# Tuning an antibody against a Flavobacteriaceae receiver domain

The target is a response regulator receiver domain-containing protein from Flavobacteriaceae.

Target sequence: MIHMKKMKIAIVDDNIVFRKLTKIAIEHSDSKDVEVLLFENGQEAFDYIKTYIEDKEQLPKVILLDLNMPVMDGWQFLEETLPINKSHSLNLVIYIVSSSNNDEDIERAKTLSDVKGYLVKPINITQINSLIAELQ

Starting antibody Fv, with its heavy chain (HC) and light chain (LC) each numbered sequentially: VH: EVQLVESGGGLVQPGRSLRLSCTTSGFDFSDFHMSWFRQAPGKGLEWVGFIRNIFDGYTAEYAAFVKGRFTISRDDSRSIAYLQMTSLKPEDTAVYYCSRSLFLFGVDDYWGQGTLVTVSS VL: DILMTQTPLSLSVTPGQPASISCKSSQSPKWQFIVPDPYWYLQKPGQSPQLLIYEKSNLVSGVPERFSGSGSGTDFTLKIRRVEAEDVGVYYCMQKHGPPSTFGQGTKVEIK

Structure prediction before any mutation:
């Protein structure tokens, strides 16, 4: 039996409908070895990362990150998480997924090397699944 | 039954304004983005713009060719989307369609029957 | 910025024969990784457009299985395995580039 470890993908978004439907779309596409983790805000996601900082197998490989969220927004999440990503070599890959289409947000995201893309809602789920498949 | 009905089209002189309405029923309007498209007589389809739902902040996006002349708005309490057109040109002559766009993936699955706007002197 | 080019612009098909429509997009200069997958619409004579296929190959519920979509990179194809009289109309490919949507010129399909 071939040992296959499911790649973990985190969806960090305060919209419960967005989280649940996006998870279903990812899990029921052609990407069959994926586990989706759901977080309602940046704080939940950050706490999860800190809990498993020494157990990288529990960490998501890919984070789909909304910008506008209560408690801890997407920019605050990036501010807290990116230093840890670097210092602990977590190799987290972040895609911003936001309804914001303003150039300032997009250009700001480009300055962050761990942020690999900026997707404007509504999203192209086939594009997300292709990115996931490439990282497996 | 999902229905979208455009209204407010007609003959209008260049430089004037016109507001189109898209009256909807048979679905939870606030769950959808709302899109506008147009088709000049005998020509292909063009995207005009859309307005996001409440979950994405009611923000609107527009095709470059409207150049700040068109404004899309919505009234969720009445399940109506609007296209406010100003500084109309003969090139704006078209059948205008509204559609609902699925909240998550932006799929424009149901379209209205269209309303004709003719811009002529 | 992004252009969608359809070929052919017109297609005359004998009933029961296959039909194939090509759609080619220009590449986006944006900070993106892959060209977004297209949508396919049919506008039957005197009707509003109807969605057939979303995101390259996903058939909308109720669309006959004789329709299929495929492609990679910038080149996409809609196929009709066995054309029927009800399939006449103008077919459009459309690509979403974030919020902007761009249509091809359309392909008119007629029965011989």
């Amino acid at each position: 039996m071939i040992h296959m470890k499911k790649m973990k993908i985190a969806i960090v978004d305060d919209n419960i409908v967005f989280r649940k439907l996006t998870k279903i779309a990812i899990e029921h596409s052609d990407s069959k070895d994926v586990e989706v983790l759901l977080f309602e805000n940046g704080q939940e996601a950050f706490d999860y990362i800190k809990t498993y900082i020494e157990d990288k197998e529990q960490l998501p490989k890919v984070i789909l990150l909304d910008l506008n969220m209560p408690v801890m927004d997407g920019w605050q999440f990036l501010e807290e998480t990116l230093p840890i990503n670097k210092s602990h070599s977590l190799n987290l890959v972040i895609y911003i997924v936001s309804s914001s289409n303003n150039d300032e947000d997009i250009e700001r995201a480009k300055t962050l090397s761990d942020v690999k893309g900026y997707l404007v809602k509504p999203i192209n789920i086939t594009q997300i699944n292709s990115l996931i498949a490439e990282l497996q | 039954e999902v229905q979208l009905v455009e209204s407010g089209g007609g003959l209008v002189q260049p430089g004037r304004s016109l507001r189109l309405s898209c009256t909807t029923s048979g679905f939870d309007f606030s769950d959808f983005h709302m899109s506008w498209f147009r088709q000049a007589p005998g020509k292909g389809l063009e995207w005009v713009g859309f307005i996001r739902n409440i979950f994405d902040g009611y923000t609107a996006e527009y095709a470059a060719f409207v150049k700040g002349r068109f404004t899309i708005s919505r009234d969720d309490s009445r399940s109506i989307a609007y296209l406010q057109m100003t500084s109309l040109k003969p090139e704006d002559t078209a059948v205008y369609y509204c559609s609902r766009s699925l909240f998550l993936f932006g799929v424009d699955d149901y379209w209205g029957q269209g309303t004709l706007v003719t811009v002529s002197s | 910025d992004i252009l969608m080019t359809q070929t052919p612009l017109s297609l005359s098909v004998t009933p029961g024969q296959p039909a194939s429509i090509s759609c080619k997009s220009s590449q986006s200069p944006k900070w993106q990784f892959i060209v977004p997958d297209p949508y396919w619409y049919l506008q039957k004579p005197g009707q509003s457009p109807q969605l057939l296929i979303y995101e390259k190959s996903n058939l909308v519920s109720g669309v006959p299985e004789r329709f299929s979509g495929s492609g990679s990179g910038t080149d996409f194809t809609l196929k009709i395995r066995r054309v029927e009289a009800e399939d006449v109309g103008v077919y459009y490919c459309m690509q979403k580039h974030g919020p902007p949507s761009t249509f091809g010129q359309g392909t008119k399909v007629e029965i011989k």

All structures and outcomes here are computed predictions rather than measurements, and real binding may differ.

## Step 1: What does LC I34V do to binding?

Predicted binding is essentially unchanged, so the starting design remains the baseline. In CDR-L1, isoleucine rests against target Q127. The shorter valine hardly reaches it, but neighboring LC F33 picks up the contact, which may compensate.

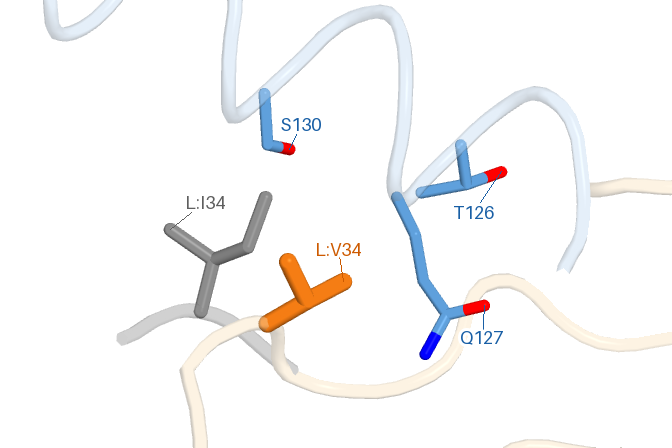
LC I34V near target T126, Q127 and S130, with the old side chain gray, the new one orange and target residues blue. Each close-up shows one of several predicted models, with close polar atoms joined by dashes; a bond that most other predictions lack is treated as absent in the text.

## Step 2: Is LC D37P worth pursuing?

No, it is predicted to bind worse. This CDR-L1 aspartate lies against target T126, while the proline variant cannot be placed reliably. Proline's rigid backbone may distort the loop.

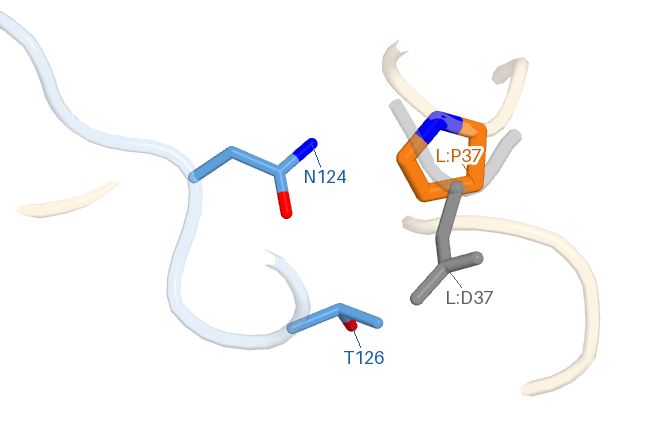
LC D37P beside target N124 and T126.

## Step 3: If the baseline acquires HC L104N, which way does binding move?

Downward, the model predicts. The CDR-H3 leucine nestles against target F18 and L21 and forms a backbone hydrogen bond with I123. Asparagine's placement is uncertain, but a polar amide probably suits this greasy patch poorly.

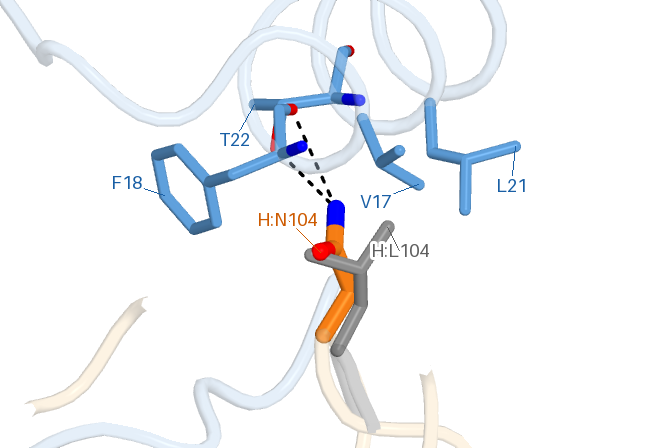
HC L104N with target V17, F18, L21 and T22.

## Step 4: How does HC R52N affect binding?

Predicted binding is severely impaired. From CDR-H2, arginine leans on target S99 and hydrogen-bonds to the backbone of K121. The variant has no dependable modelled arrangement; asparagine is probably too short to make that bond.

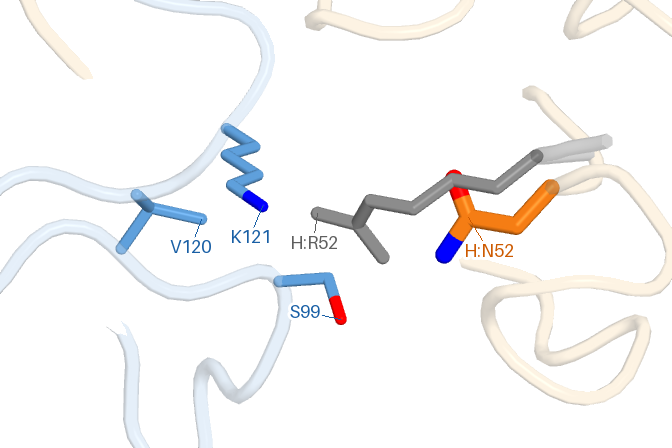
HC R52N overlaid on the baseline pose, near target S99, V120 and K121.

## Step 5: Is HC F105Y worth taking forward?

No, weaker binding is expected. This CDR-H3 phenylalanine makes a hydrophobic contact with target I125. Tyrosine adds only a hydroxyl, and with the variant's position unresolved, the contacts do not explain the loss.

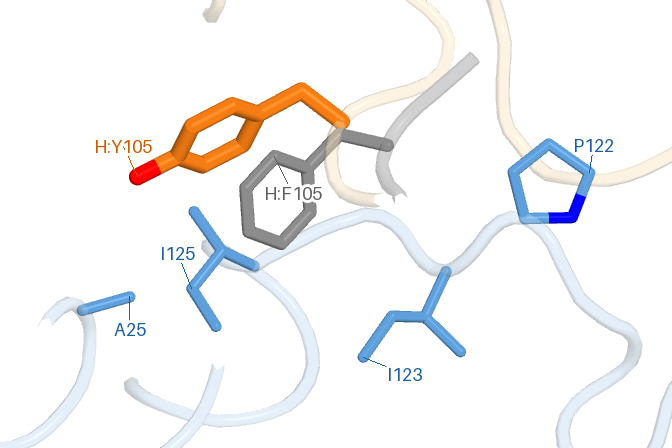
HC F105Y among target A25, P122, I123 and I125.

## Step 6: Where would HC R52M send binding?

Sharply downward, according to the prediction. Methionine is long and flexible, but its side chain cannot donate arginine's hydrogen bond to the target K121 backbone. No trustworthy pose emerges, though the result suggests that reach alone is insufficient.

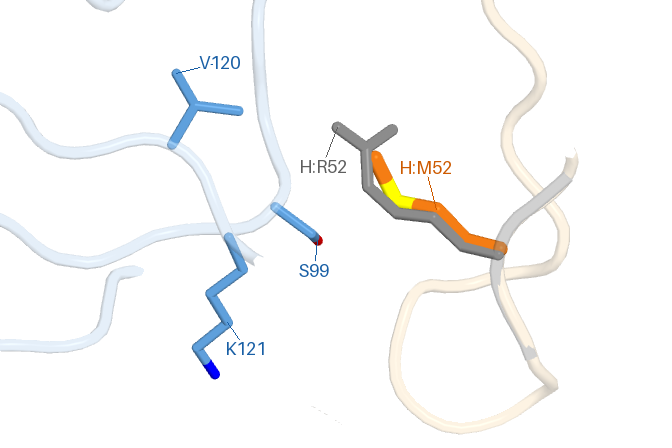
HC R52M superimposed on the baseline pose, with target S99, V120 and K121.

## Step 7: What is the binding outcome of HC F103N?

Computed binding is greatly impaired. The CDR-H3 ring sits against target V17 and F18, and the model cannot settle where the asparagine variant belongs. As at HC 104, losing a large nonpolar side chain is the likely cost.

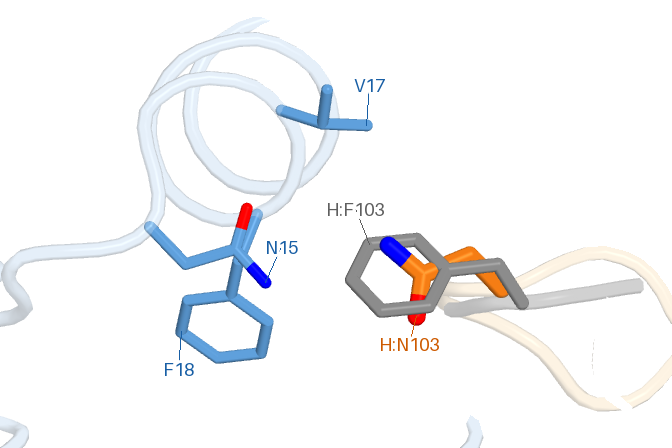
HC F103N near target N15, V17 and F18.

## Step 8: Is HC H33Y worth pursuing?

Yes, it is predicted to bind better and becomes the baseline. Both CDR-H1 rings lie against target P122, and tyrosine offers proline a broader aromatic face. Elsewhere, HC D56 gains contact with target K121, HC L104 with target T22, and HC F105 with target A25, suggesting that the heavy chain seats more snugly.

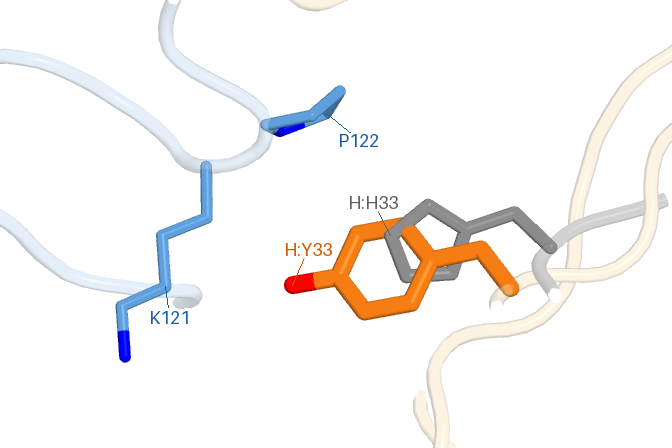
HC H33Y beside target K121 and P122.

## Step 9: What does HC F55G do to binding?

Modelled binding improves, and the substitution is kept. The CDR-H2 phenylalanine presses on target N15, whereas glycine only grazes D14 and N15. Next door, HC D56 leaves target S99 and hydrogen-bonds to N15, although it also approaches the like-charged D13. Removing the ring may let the loop fit this polar surface better.

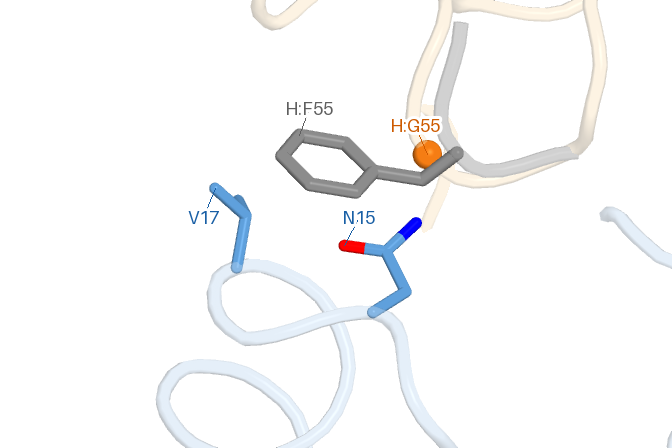
HC F55G with target N15 and V17.

## Step 10: If the baseline acquires HC G106T, where does binding go?

Downward in the prediction, so glycine stays. This CDR-H3 glycine brushes target P122, while threonine makes no lasting target contact. HC R52 loses a hydrogen bond to the target S99 backbone, and HC E61 lets go of target N101. A branched side chain may shift how the loops sit.

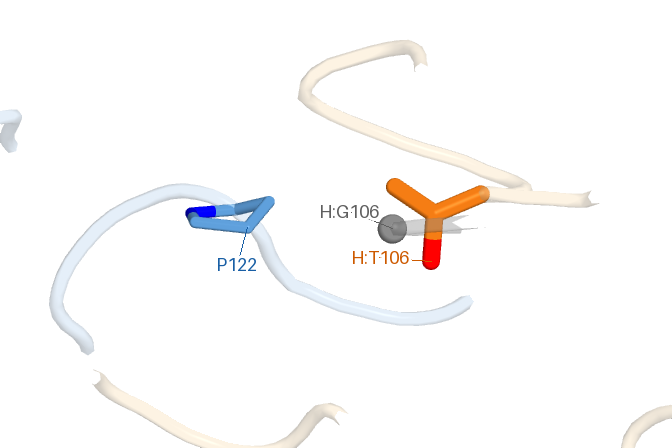
HC G106T near target P122.

## Step 11: Is HC S101L worth taking forward?

Yes, stronger binding is predicted, making this the new baseline. Serine has no consistent partner on the target, but leucine reaches from CDR-H3 to target P122. HC F103 also gains contact with that proline, and HC F103 and L104 form backbone hydrogen bonds with target I123 and I125, respectively.

These gains apparently outweigh the contacts lost between HC E61 and target N101, LC W31 and target V115, and LC D37 and target N124.

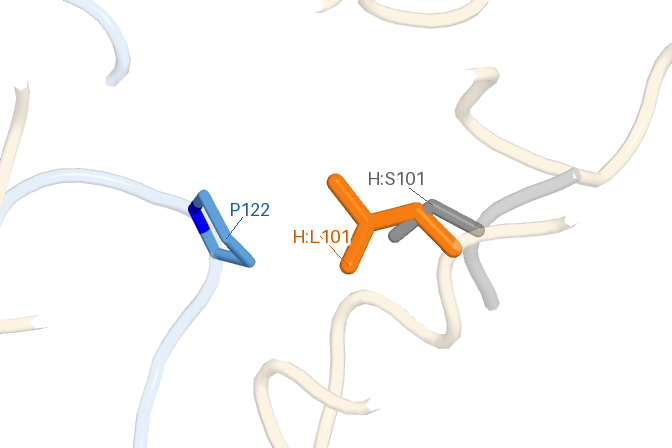
HC S101L beside target P122.

## Step 12: Which way would HC Y33Q/G55F/T59Y move binding?

Steeply downward, by the model's estimate, so the baseline holds. Beforehand, HC Y33 covers target K121 and P122, HC G55 skims target D14 and N15, and HC T59 in CDR-H2 just reaches target S99. The variant's contacts are uncertain. Restoring HC F55 reverses an earlier gain, but this step cannot apportion the loss among the substitutions.

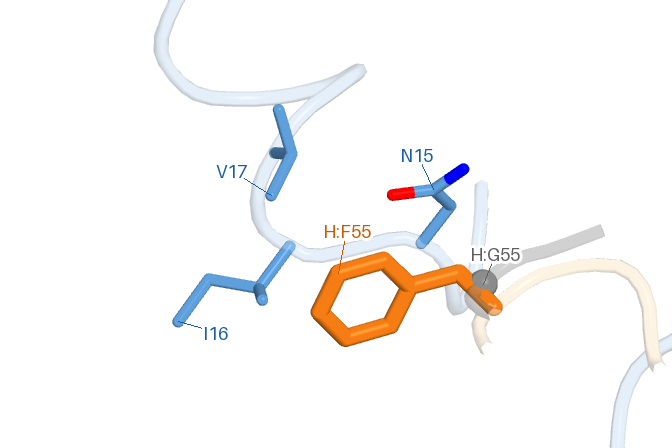
HC G55F from the combined variant, overlaid on the baseline pose near target N15, I16 and V17.

## Step 13: How does HC G55L affect binding?

Predicted binding is impaired, and glycine is retained. Leucine makes fuller contact with target N15 and reaches V17, while HC E61 gains contact with target N101 and LC E55 with target T126. However, HC D31 loses target V17, and HC N53 loses its hydrogen bond to target N15.

Even moving HC D56 away from the like-charged target D66 does not compensate. Leucine, like phenylalanine, may keep its neighbors from making better interactions.

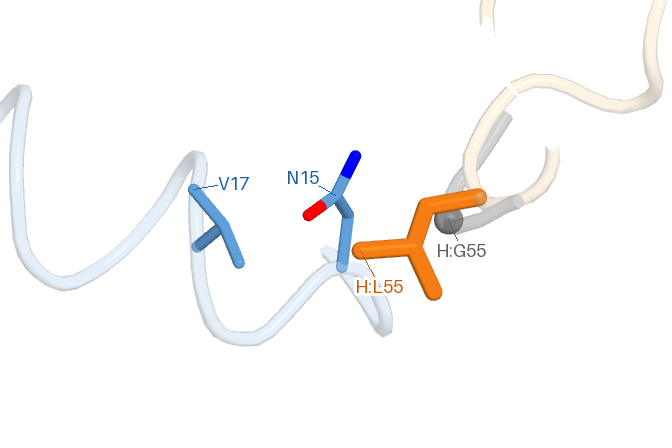
HC G55L with target N15 and V17.

## Step 14: Is LC V35N worth pursuing?

Not for binding, which is predicted to stay about level, so valine remains. Both residues hydrogen-bond to target Q127 through the CDR-L1 backbone, which probably explains why the swap matters little. A new contact between LC Q32 and target I106 brings no clear benefit.

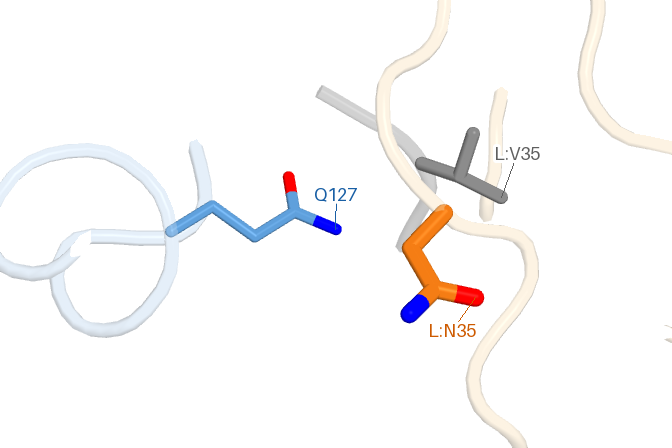
LC V35N beside target Q127.

## Step 15: If the baseline acquires HC R52L, which way does binding move?

Far downward, the model predicts, and arginine stays. Leucine still touches target S99 but forfeits the hydrogen bonds to the S99 and K121 backbones. HC T59 gains contact with target S99, while HC Y33 loses target K121 and HC F103 loses target P122. Together with asparagine and methionine, this suggests that the position needs both reach and hydrogen-bond donors.

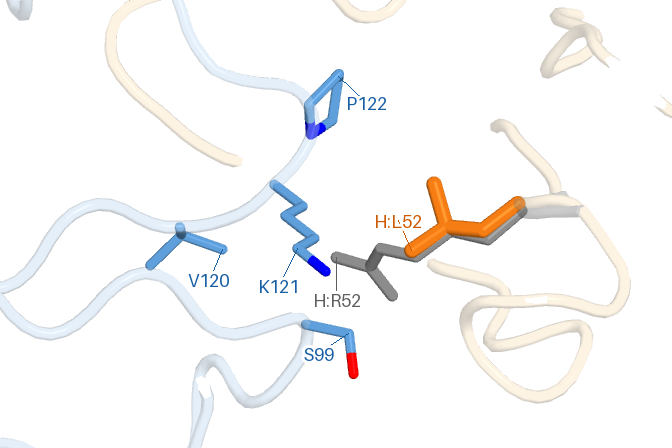
HC R52L among target S99, V120, K121 and P122.

## Step 16: What is the binding outcome of HC F105Y with LC D37L/K96Q?

Predicted binding improves, and all three substitutions are kept. HC Y105 preserves phenylalanine's contact with target I125. LC L37 settles against target Q127, where aspartate only skirted N124 and Q127. In CDR-L3, LC Q96 lightly touches target P122, whereas lysine had no stable target contact.

LC K30 also gains a salt bridge to target D103 and, along with LC W31, contacts target I106. No single substitution can take the credit. HC F105Y was unfavorable alone on the starting design, so it may either suit its new surroundings or be carried by the other changes.

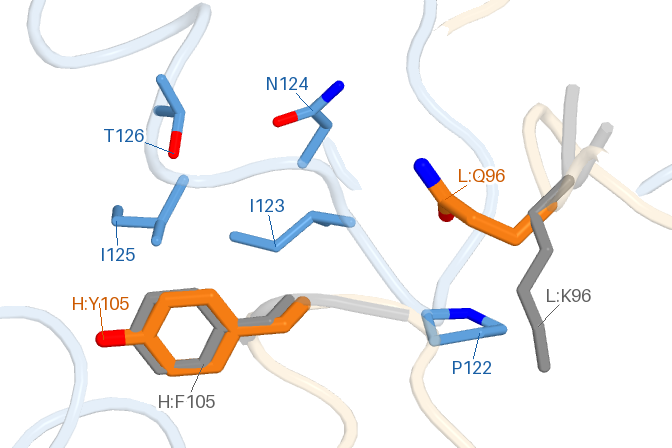
HC F105Y and LC K96Q with target P122, I123, N124, I125 and T126.

## What does this target want from a binder?

The best design comes from step 16 and carries HC H33Y/F55G/S101L/F105Y and LC D37L/K96Q. It is predicted to bind far better than the start, with a confidently modelled interface.

Final sequence: VH: EVQLVESGGGLVQPGRSLRLSCTTSGFDFSDFYMSWFRQAPGKGLEWVGFIRNIGDGYTAEYAAFVKGRFTISRDDSRSIAYLQMTSLKPEDTAVYYCSRLLFLYGVDDYWGQGTLVTVSS VL: DILMTQTPLSLSVTPGQPASISCKSSQSPKWQFIVPLPYWYLQKPGQSPQLLIYEKSNLVSGVPERFSGSGSGTDFTLKIRRVEAEDVGVYYCMQQHGPPSTFGQGTKVEIK

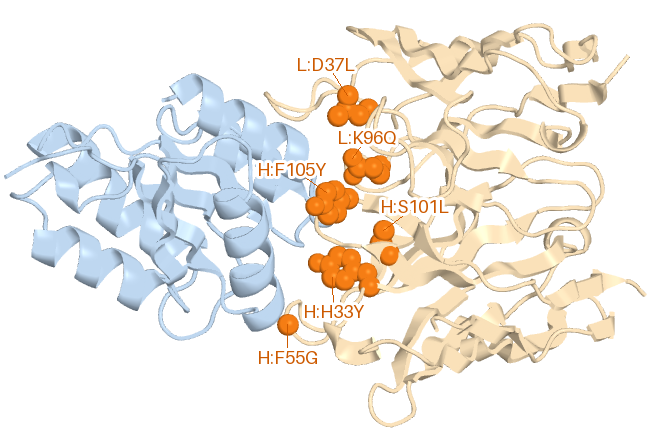
The whole final complex, with the target pale blue, the binder pale orange and side chains that differ from the start as orange spheres.

The predictions favor aromatic and nonpolar side chains around target P122, supplied by HC Y33, F50, L101 and F103. HC F103 and L104 also cover the hydrophobic patch around target V17, F18 and L21, while their backbones pair with target I123 and I125. Asparagine is disfavored at both positions.

On the polar side, the predictions favor arginine at HC 52, donating hydrogen bonds to the target S99 and K121 backbones. Glycine is preferred at HC 55, apparently leaving HC N53 and D56 room to bond with target N15. The light chain extends the interface to target D103, I106, V120, N124 and Q127, and tolerates the modest swaps tried at LC 34 and 35.

For predicted binding, the changes to avoid are replacing HC R52, making HC 103 or 104 small and polar, adding bulk at HC 55 or 106, and putting proline at LC 37.